# Fitting a nanobody to an ABM domain

On this ABM domain-containing protein from Tepidiforma, greasy side chains lie among charged ones, on strands beside an arginine-rich loop. A binder must bury the first kind without stranding the second away from water or a partner.

Target: MRERFRPLLVMRAWPAPEHFEAFARWAREVHVRDTGAVPGVRRVEVGLAPEGVVLVVYVFEDADSVPVALQSPEAAYARGTLQQWLGKVYEVRFEMLTAVAPEQAFASIN

Starting nanobody: QVQLVESGGGLVQPGRSLRLSCAASGYTGLIIEMAWYRQAPGKQRELVASILYFGKTDYADSVKGRFTISRDNGKNTVYLQMNSLKPEDTAVYYCNVFNVPYWGQGTQVTVSS

Folding the sequences together gives this model.
Amino acid sequence: MRERFRPLLVMRAWPAPEHFEAFARWAREVHVRDTGAVPGVRRVEVGLAPEGVVLVVYVFEDADSVPVALQSPEAAYARGTLQQWLGKVYEVRFEMLTAVAPEQAFASIN
Amino acid sequence: QVQLVESGGGLVQPGRSLRLSCAASGYTGLIIEMAWYRQAPGKQRELVASILYFGKTDYADSVKGRFTISRDNGKNTVYLQMNSLKPEDTAVYYCNVFNVPYWGQGTQVTVSS
């Protein structure tokens, strides 16, 4: 059995330049703490990516943990705290990265 | 088209070291996670180590303290430094990237007296 891939949720945020440092600091200090407390989240990592992006990676224990985690009160709280950045962050995008079978991945590349 | 090329394997005596490399080419996005797997004859492929874009690592219990995974994000390359090698480390080693569950041909590591 191959339960070696852990599902990841990836958040990319594009803060306005004048808010970039404050957002990045909040992400590292507050957001990591809050989202790390979510049941089913194994760890959370934050950093800077090219072109002014703050990147957050949420690592889940397994596929069954993902919906439980996302529907938890802890996750709802963390989403709510993101509201303070309205008007200060140009865009936020989320992408769920789950384990896929090799044959399916090749089909999607074409 | 994504390609994974493993290298650095060989035949070594117990207690010696090897360093594996794997370059991922043809991928245009950020590679969030890179990992090393190994497969010994007659056994299932197993996760050895993984590393996230920002450097957080995870290891199988059998290799903790002996193996170190690292990555160069500018080259989309993952490395495995294997110290204190044991005969049970003998296997074909494969790298893999998250989002593209494609397997390369692997690199053979043989540890014997």

All structures and outcomes here are computed, and none has been confirmed by experiment. Numbering is sequential along each chain, following no antibody scheme. Each mutant is compared with the parent sequence, the best so far, and only an improvement replaces it.

## L30T and D58R

Is binding better after L30T and D58R, or not?

Prediction: No, it is worse. Binder CDR1 loses a greasy side chain and CDR2 reverses a charge. Neither design docks reliably, so contacts cannot say why.

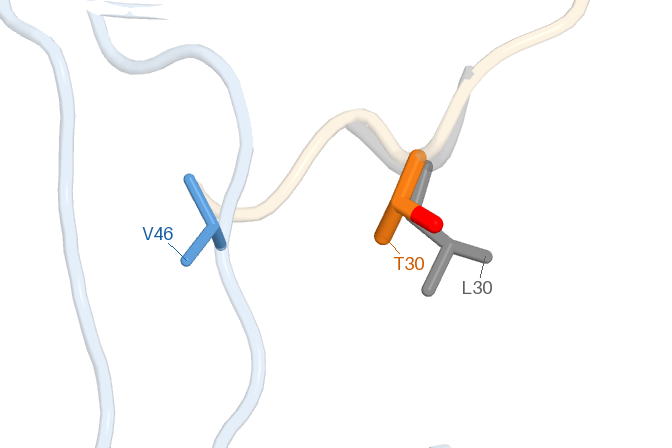
L30T near target V46, parent overlaid on the mutant's pose, with the old side chain gray, the new orange and target residues blue. The close-ups each come from a single predicted structure, whose polar contacts are dashed; the text counts only contacts that most of the models share.

## F54N, K56N and P101I

Do F54N, K56N and P101I leave binding better or worse?

Prediction: Worse. Amides replace a ring and a charge in CDR2, and CDR3 loses a rigid proline. Placement on the target stays uncertain.

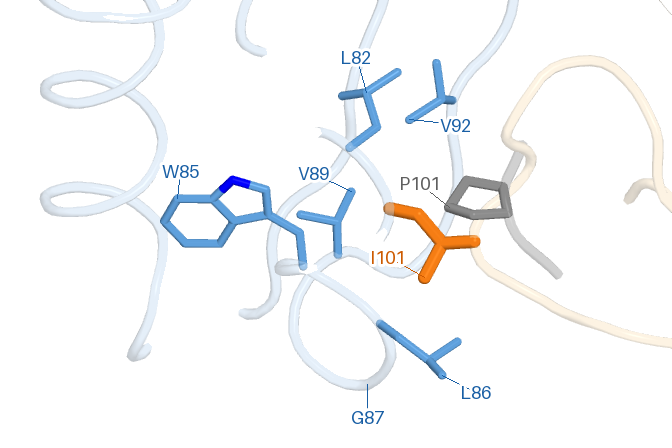
P101I near target W85, L86 and V89, parent overlaid on the mutant's pose.

## F54H, F98V and Y102W

Do F54H, F98V and Y102W make the binder stickier?

Prediction: No, less sticky. Aromatic residues in CDR2 and CDR3 change polarity or size, with no dependable structure to explain the loss.

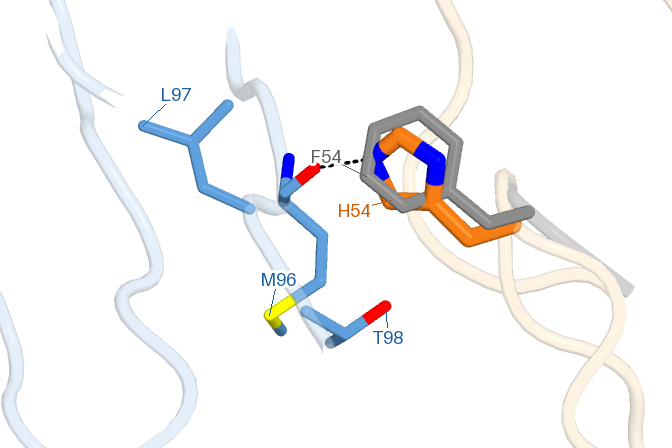
F54H near target M96, L97 and T98, parent overlaid on the mutant's pose.

## N99G and V100S

Do N99G and V100S weaken or strengthen the association?

Prediction: They weaken it. Smaller side chains might loosen CDR3, but no trustworthy contacts test that idea.

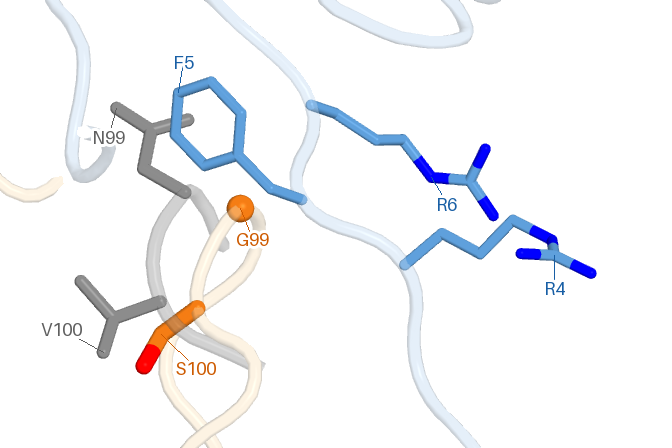
N99G and V100S near target R4, F5 and R6, parent overlaid on the mutant's pose.

## F54L and F98M

Does binding improve with F54L and F98M?

Prediction: No, it worsens. Both binder positions stay hydrophobic but lose their rings, and the docking remains unresolved.

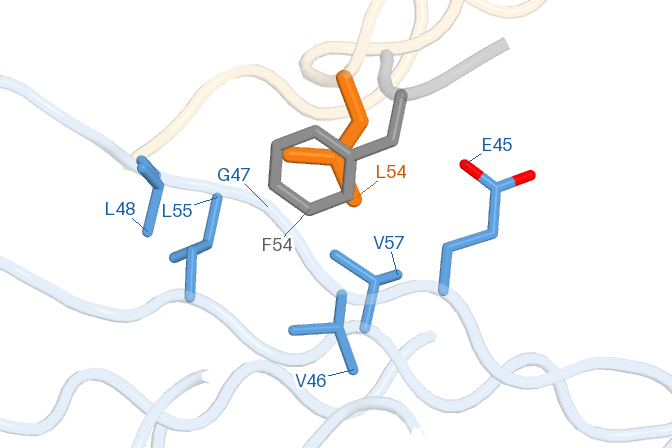
F54L near target E45, G47 and L55.

## D58P and Y102N

Is the binder better or worse off with D58P and Y102N?

Prediction: Worse. CDR2 trades an acid for proline and CDR3 a ring for an amide, again without reliable contacts to interpret.

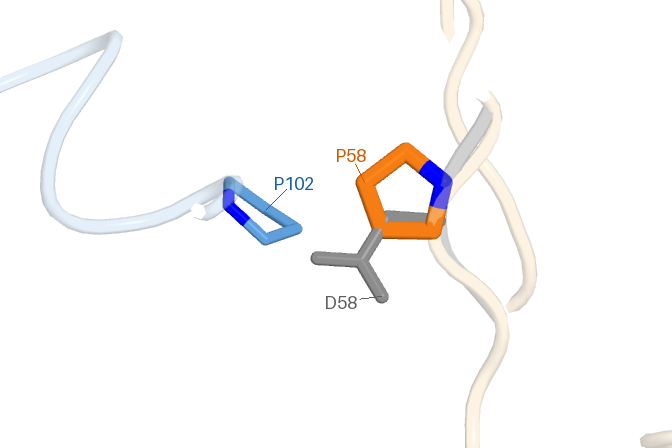
D58P near target P102, parent overlaid on the mutant's pose.

## K56G, F98L and V100N

Is the nanobody stickier with K56G, F98L and V100N?

Prediction: Yes, far stickier. A well-defined complex appears. In CDR2, G56 makes a backbone hydrogen bond to target E45. In CDR3, L98 rests against target L97, while N100 finds no lasting partner.

Glycine may let the backbone approach the target strand, although no mutation can be credited alone. All three enter the parent sequence.

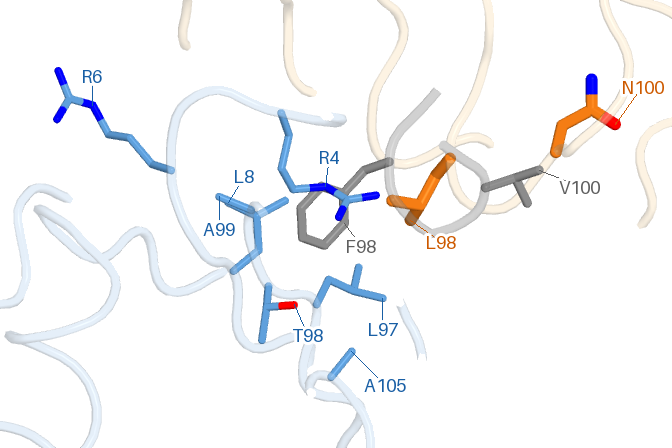
F98L and V100N near target R4, L8 and L97.

## E33Y and Y53M

Do E33Y and Y53M loosen or tighten the association?

Prediction: They loosen it. In CDR1, E33 gives up a salt bridge with target R4, and the tyrosine lies against target L8. In CDR2, Y53 only grazes target L48, whereas methionine meets target L55.

The binder shifts, gaining CDR2 contacts but pulling its L30 and I32 off target L55. The new contacts apparently do not repay those losses.

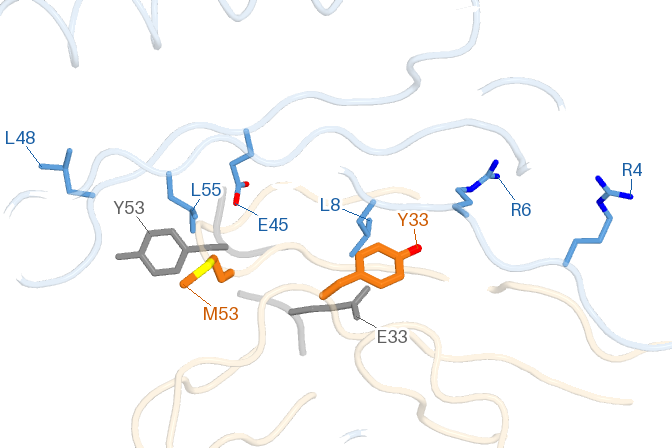
E33Y and Y53M near target R4, L8, L48 and L55.

## Y53W and N99L

Is binding better after Y53W and N99L?

Prediction: No, far worse. The complex loses its defined arrangement. Leucine cannot reproduce the hydrogen bond from binder N99 to target E95, and tryptophan may be too bulky near target L48. Either could be responsible.

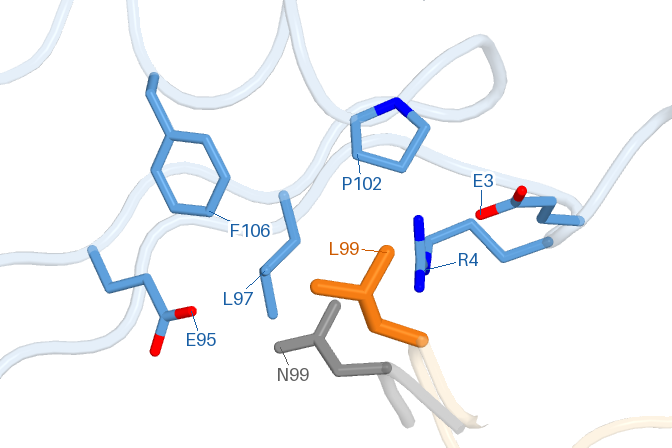
N99L near target E95 and L97, mutant overlaid on the parent's pose.

## F54W, D58A and Y59Q

Do F54W, D58A and Y59Q help or hurt binding?

Prediction: They hurt it greatly. In the parent's CDR2, F54 covers target E45, V46, G47 and L55. Binder D58 lies against target F5 and R6, forming a salt bridge with R6, and binder Y59 brushes F5.

The mutant has no reliable placement. Alanine removes the acid needed for that bridge, and tryptophan may crowd the strands.

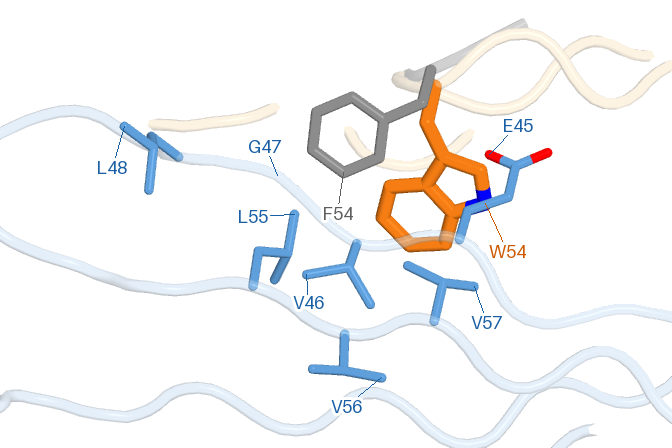
F54W near target E45, G47 and L55, mutant overlaid on the parent's pose.

## I32L, F54V and N99R

Do I32L, F54V and N99R give a stickier binder?

Prediction: No, a less sticky one. In CDR1, residue 32 keeps target V10 but loses L55. Binder V54 retains the ring's partners and adds target V57. Binder R99 exchanges the hydrogen bond to target E95 for one to the target's R6 backbone, and leans on target L8, L97 and V100.

As the binder shifts, its S50 leaves target F5 and its D58 switches from target R6 to R43. A poorer hold on the target loop may outweigh the gains.

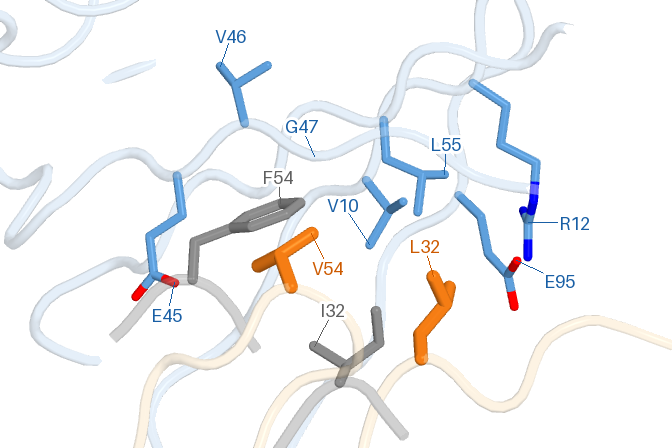
F54V and I32L near target V10, E45 and L55.

## T28D and Y59W

Is the association weaker or stronger with T28D and Y59W?

Prediction: Stronger. Residue 28 in CDR1 has no persistent target contact before or after, and residue 59 loses its light touch on target F5. Binder F54 gains target L48, but contacts at the mutated positions do not explain the improvement. Both mutations join the parent sequence.

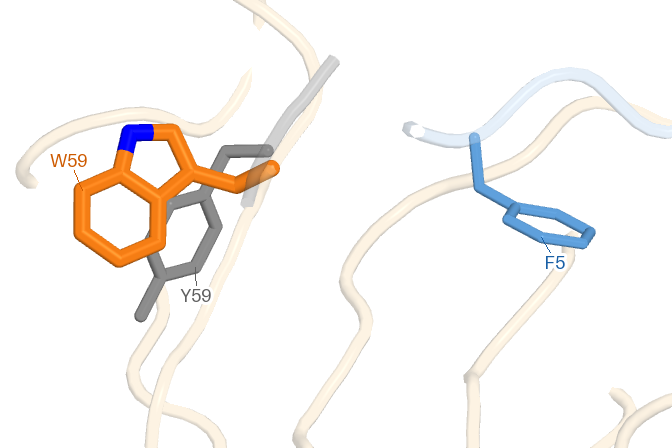
Y59W with target F5.

## Y53F and W59Y

Does binding improve after Y53F and W59Y, or not?

Prediction: Yes, it improves. Binder residue 53 moves from target L55 onto E45, V46, G47 and V57. Its neighbor F54 leaves target V46, G47 and L48 and reaches R43, while the restored binder Y59 skims target F5.

Losing the hydroxyl plausibly makes ring 53 easier to bury, though the reversion may contribute. Both are carried forward.

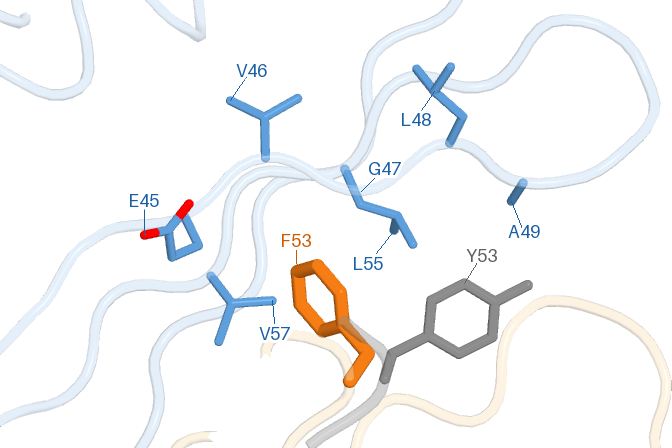
Y53F near target E45, V46, G47 and V57.

## L30F, E33W and D58K

Do L30F, E33W and D58K leave binding better or worse?

Prediction: Far worse. No convincing docking remains. Binder E33 and D58 lose the charges that pair with target R4 and R6, and lysine probably adds repulsion. Phenylalanine may also fit poorly where binder L30 meets target G47 and L55.

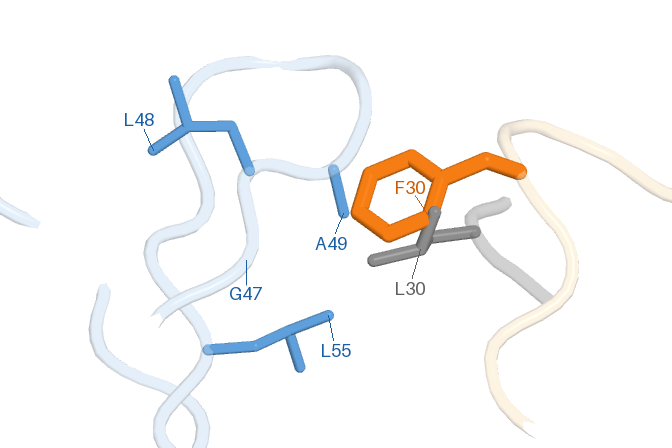
L30F near target G47 and L55, mutant overlaid on the parent's pose.

## G29K, F53V and L98D

Do G29K, F53V and L98D make the binder stickier?

Prediction: No, about equally sticky. The binder docks differently. Its V53 loses the ring's strand contacts, while D98 still touches target L97. In CDR1, where G29 only grazes target P50, lysine forms a salt bridge with target E95, perhaps offsetting the lost packing. The parent sequence stays.

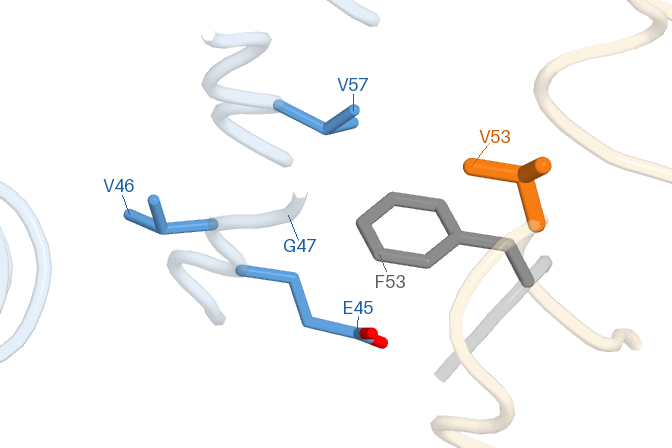
F53V with target E45, V46, G47 and V57.

## L30V, S50F and F54Y

Do L30V, S50F and F54Y weaken or strengthen the association?

Prediction: They weaken it sharply. The docking becomes uncertain. Valine may fall short of target G47 and L55, and a ring replacing the small S50 in CDR2 may collide with target F5. Tyrosine adds a hydroxyl where binder F54 meets target R43, E45 and V59. These effects cannot be separated.

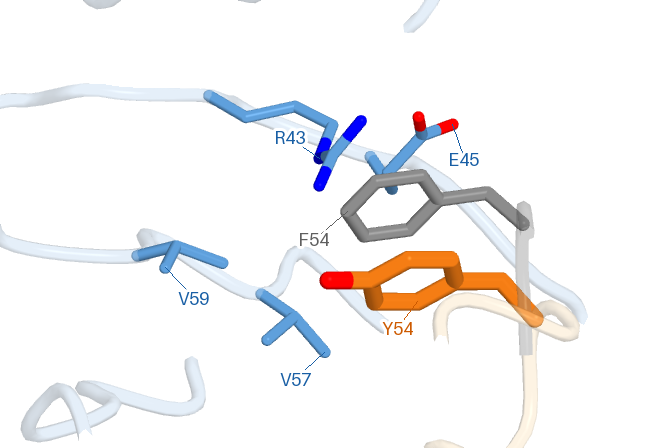
F54Y near target R43, E45 and V59.

## F53L and N99K

Is binding better with F53L and N99K?

Prediction: No, much worse. Binder L53 gives up the ring's strand patch and merely brushes target L55. Binder K99 settles against target L97, where asparagine lightly touches E95 and L97.

The binder shifts, its F54 sliding from target R43 back to V46 and G47 and its L30 leaving target L55. This suggests that F53 helps hold the parent's arrangement.

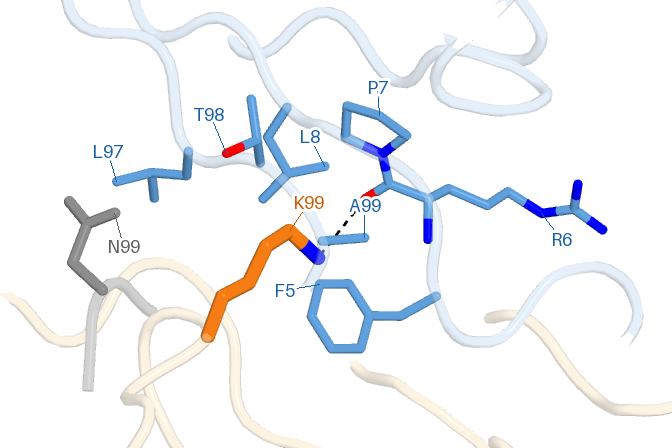
N99K near target R6, L8 and L97, parent overlaid on the mutant's pose.

## What this target wants

The best design carries T28D, Y53F, K56G, F98L and V100N, and is predicted to bind far better than the start.

Final sequence: QVQLVESGGGLVQPGRSLRLSCAASGYDGLIIEMAWYRQAPGKQRELVASILFFGGTDYADSVKGRFTISRDNGKNTVYLQMNSLKPEDTAVYYCNVLNNPYWGQGTQVTVSS

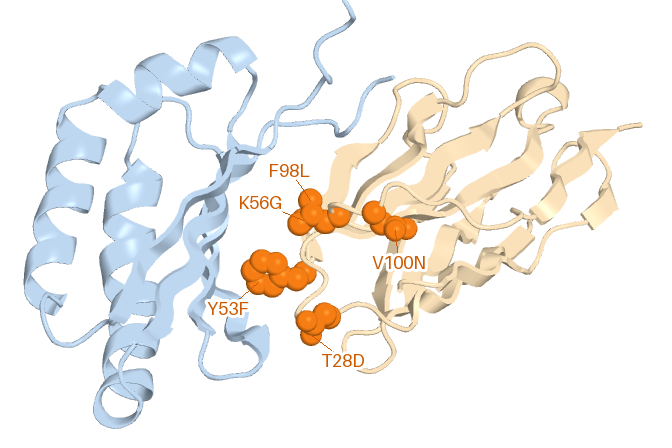
The final complex, target pale blue and binder pale orange, with side chains that differ from the start as orange spheres.

The predictions favor hydrophobic cover for the target's strands. Binder L30 and I32 meet target L55, binder L52 meets target L8, and binder L98 meets target L97. Phenylalanines at binder 53 and 54 lie around target E45, and glycine appears to suit binder 56.

At the target's loop, they favor acids, with binder E33 and D58 pairing with target R4 and R6. A small binder S50 sits against target F5, and framework Y37, L47 and W103 add contacts along that loop.

They disfavor removing those acids, adding bulk at binder 50, placing tryptophan at 53, or replacing L30, F54 or N99. Every mutant combines mutations, so each single-position preference remains an inference.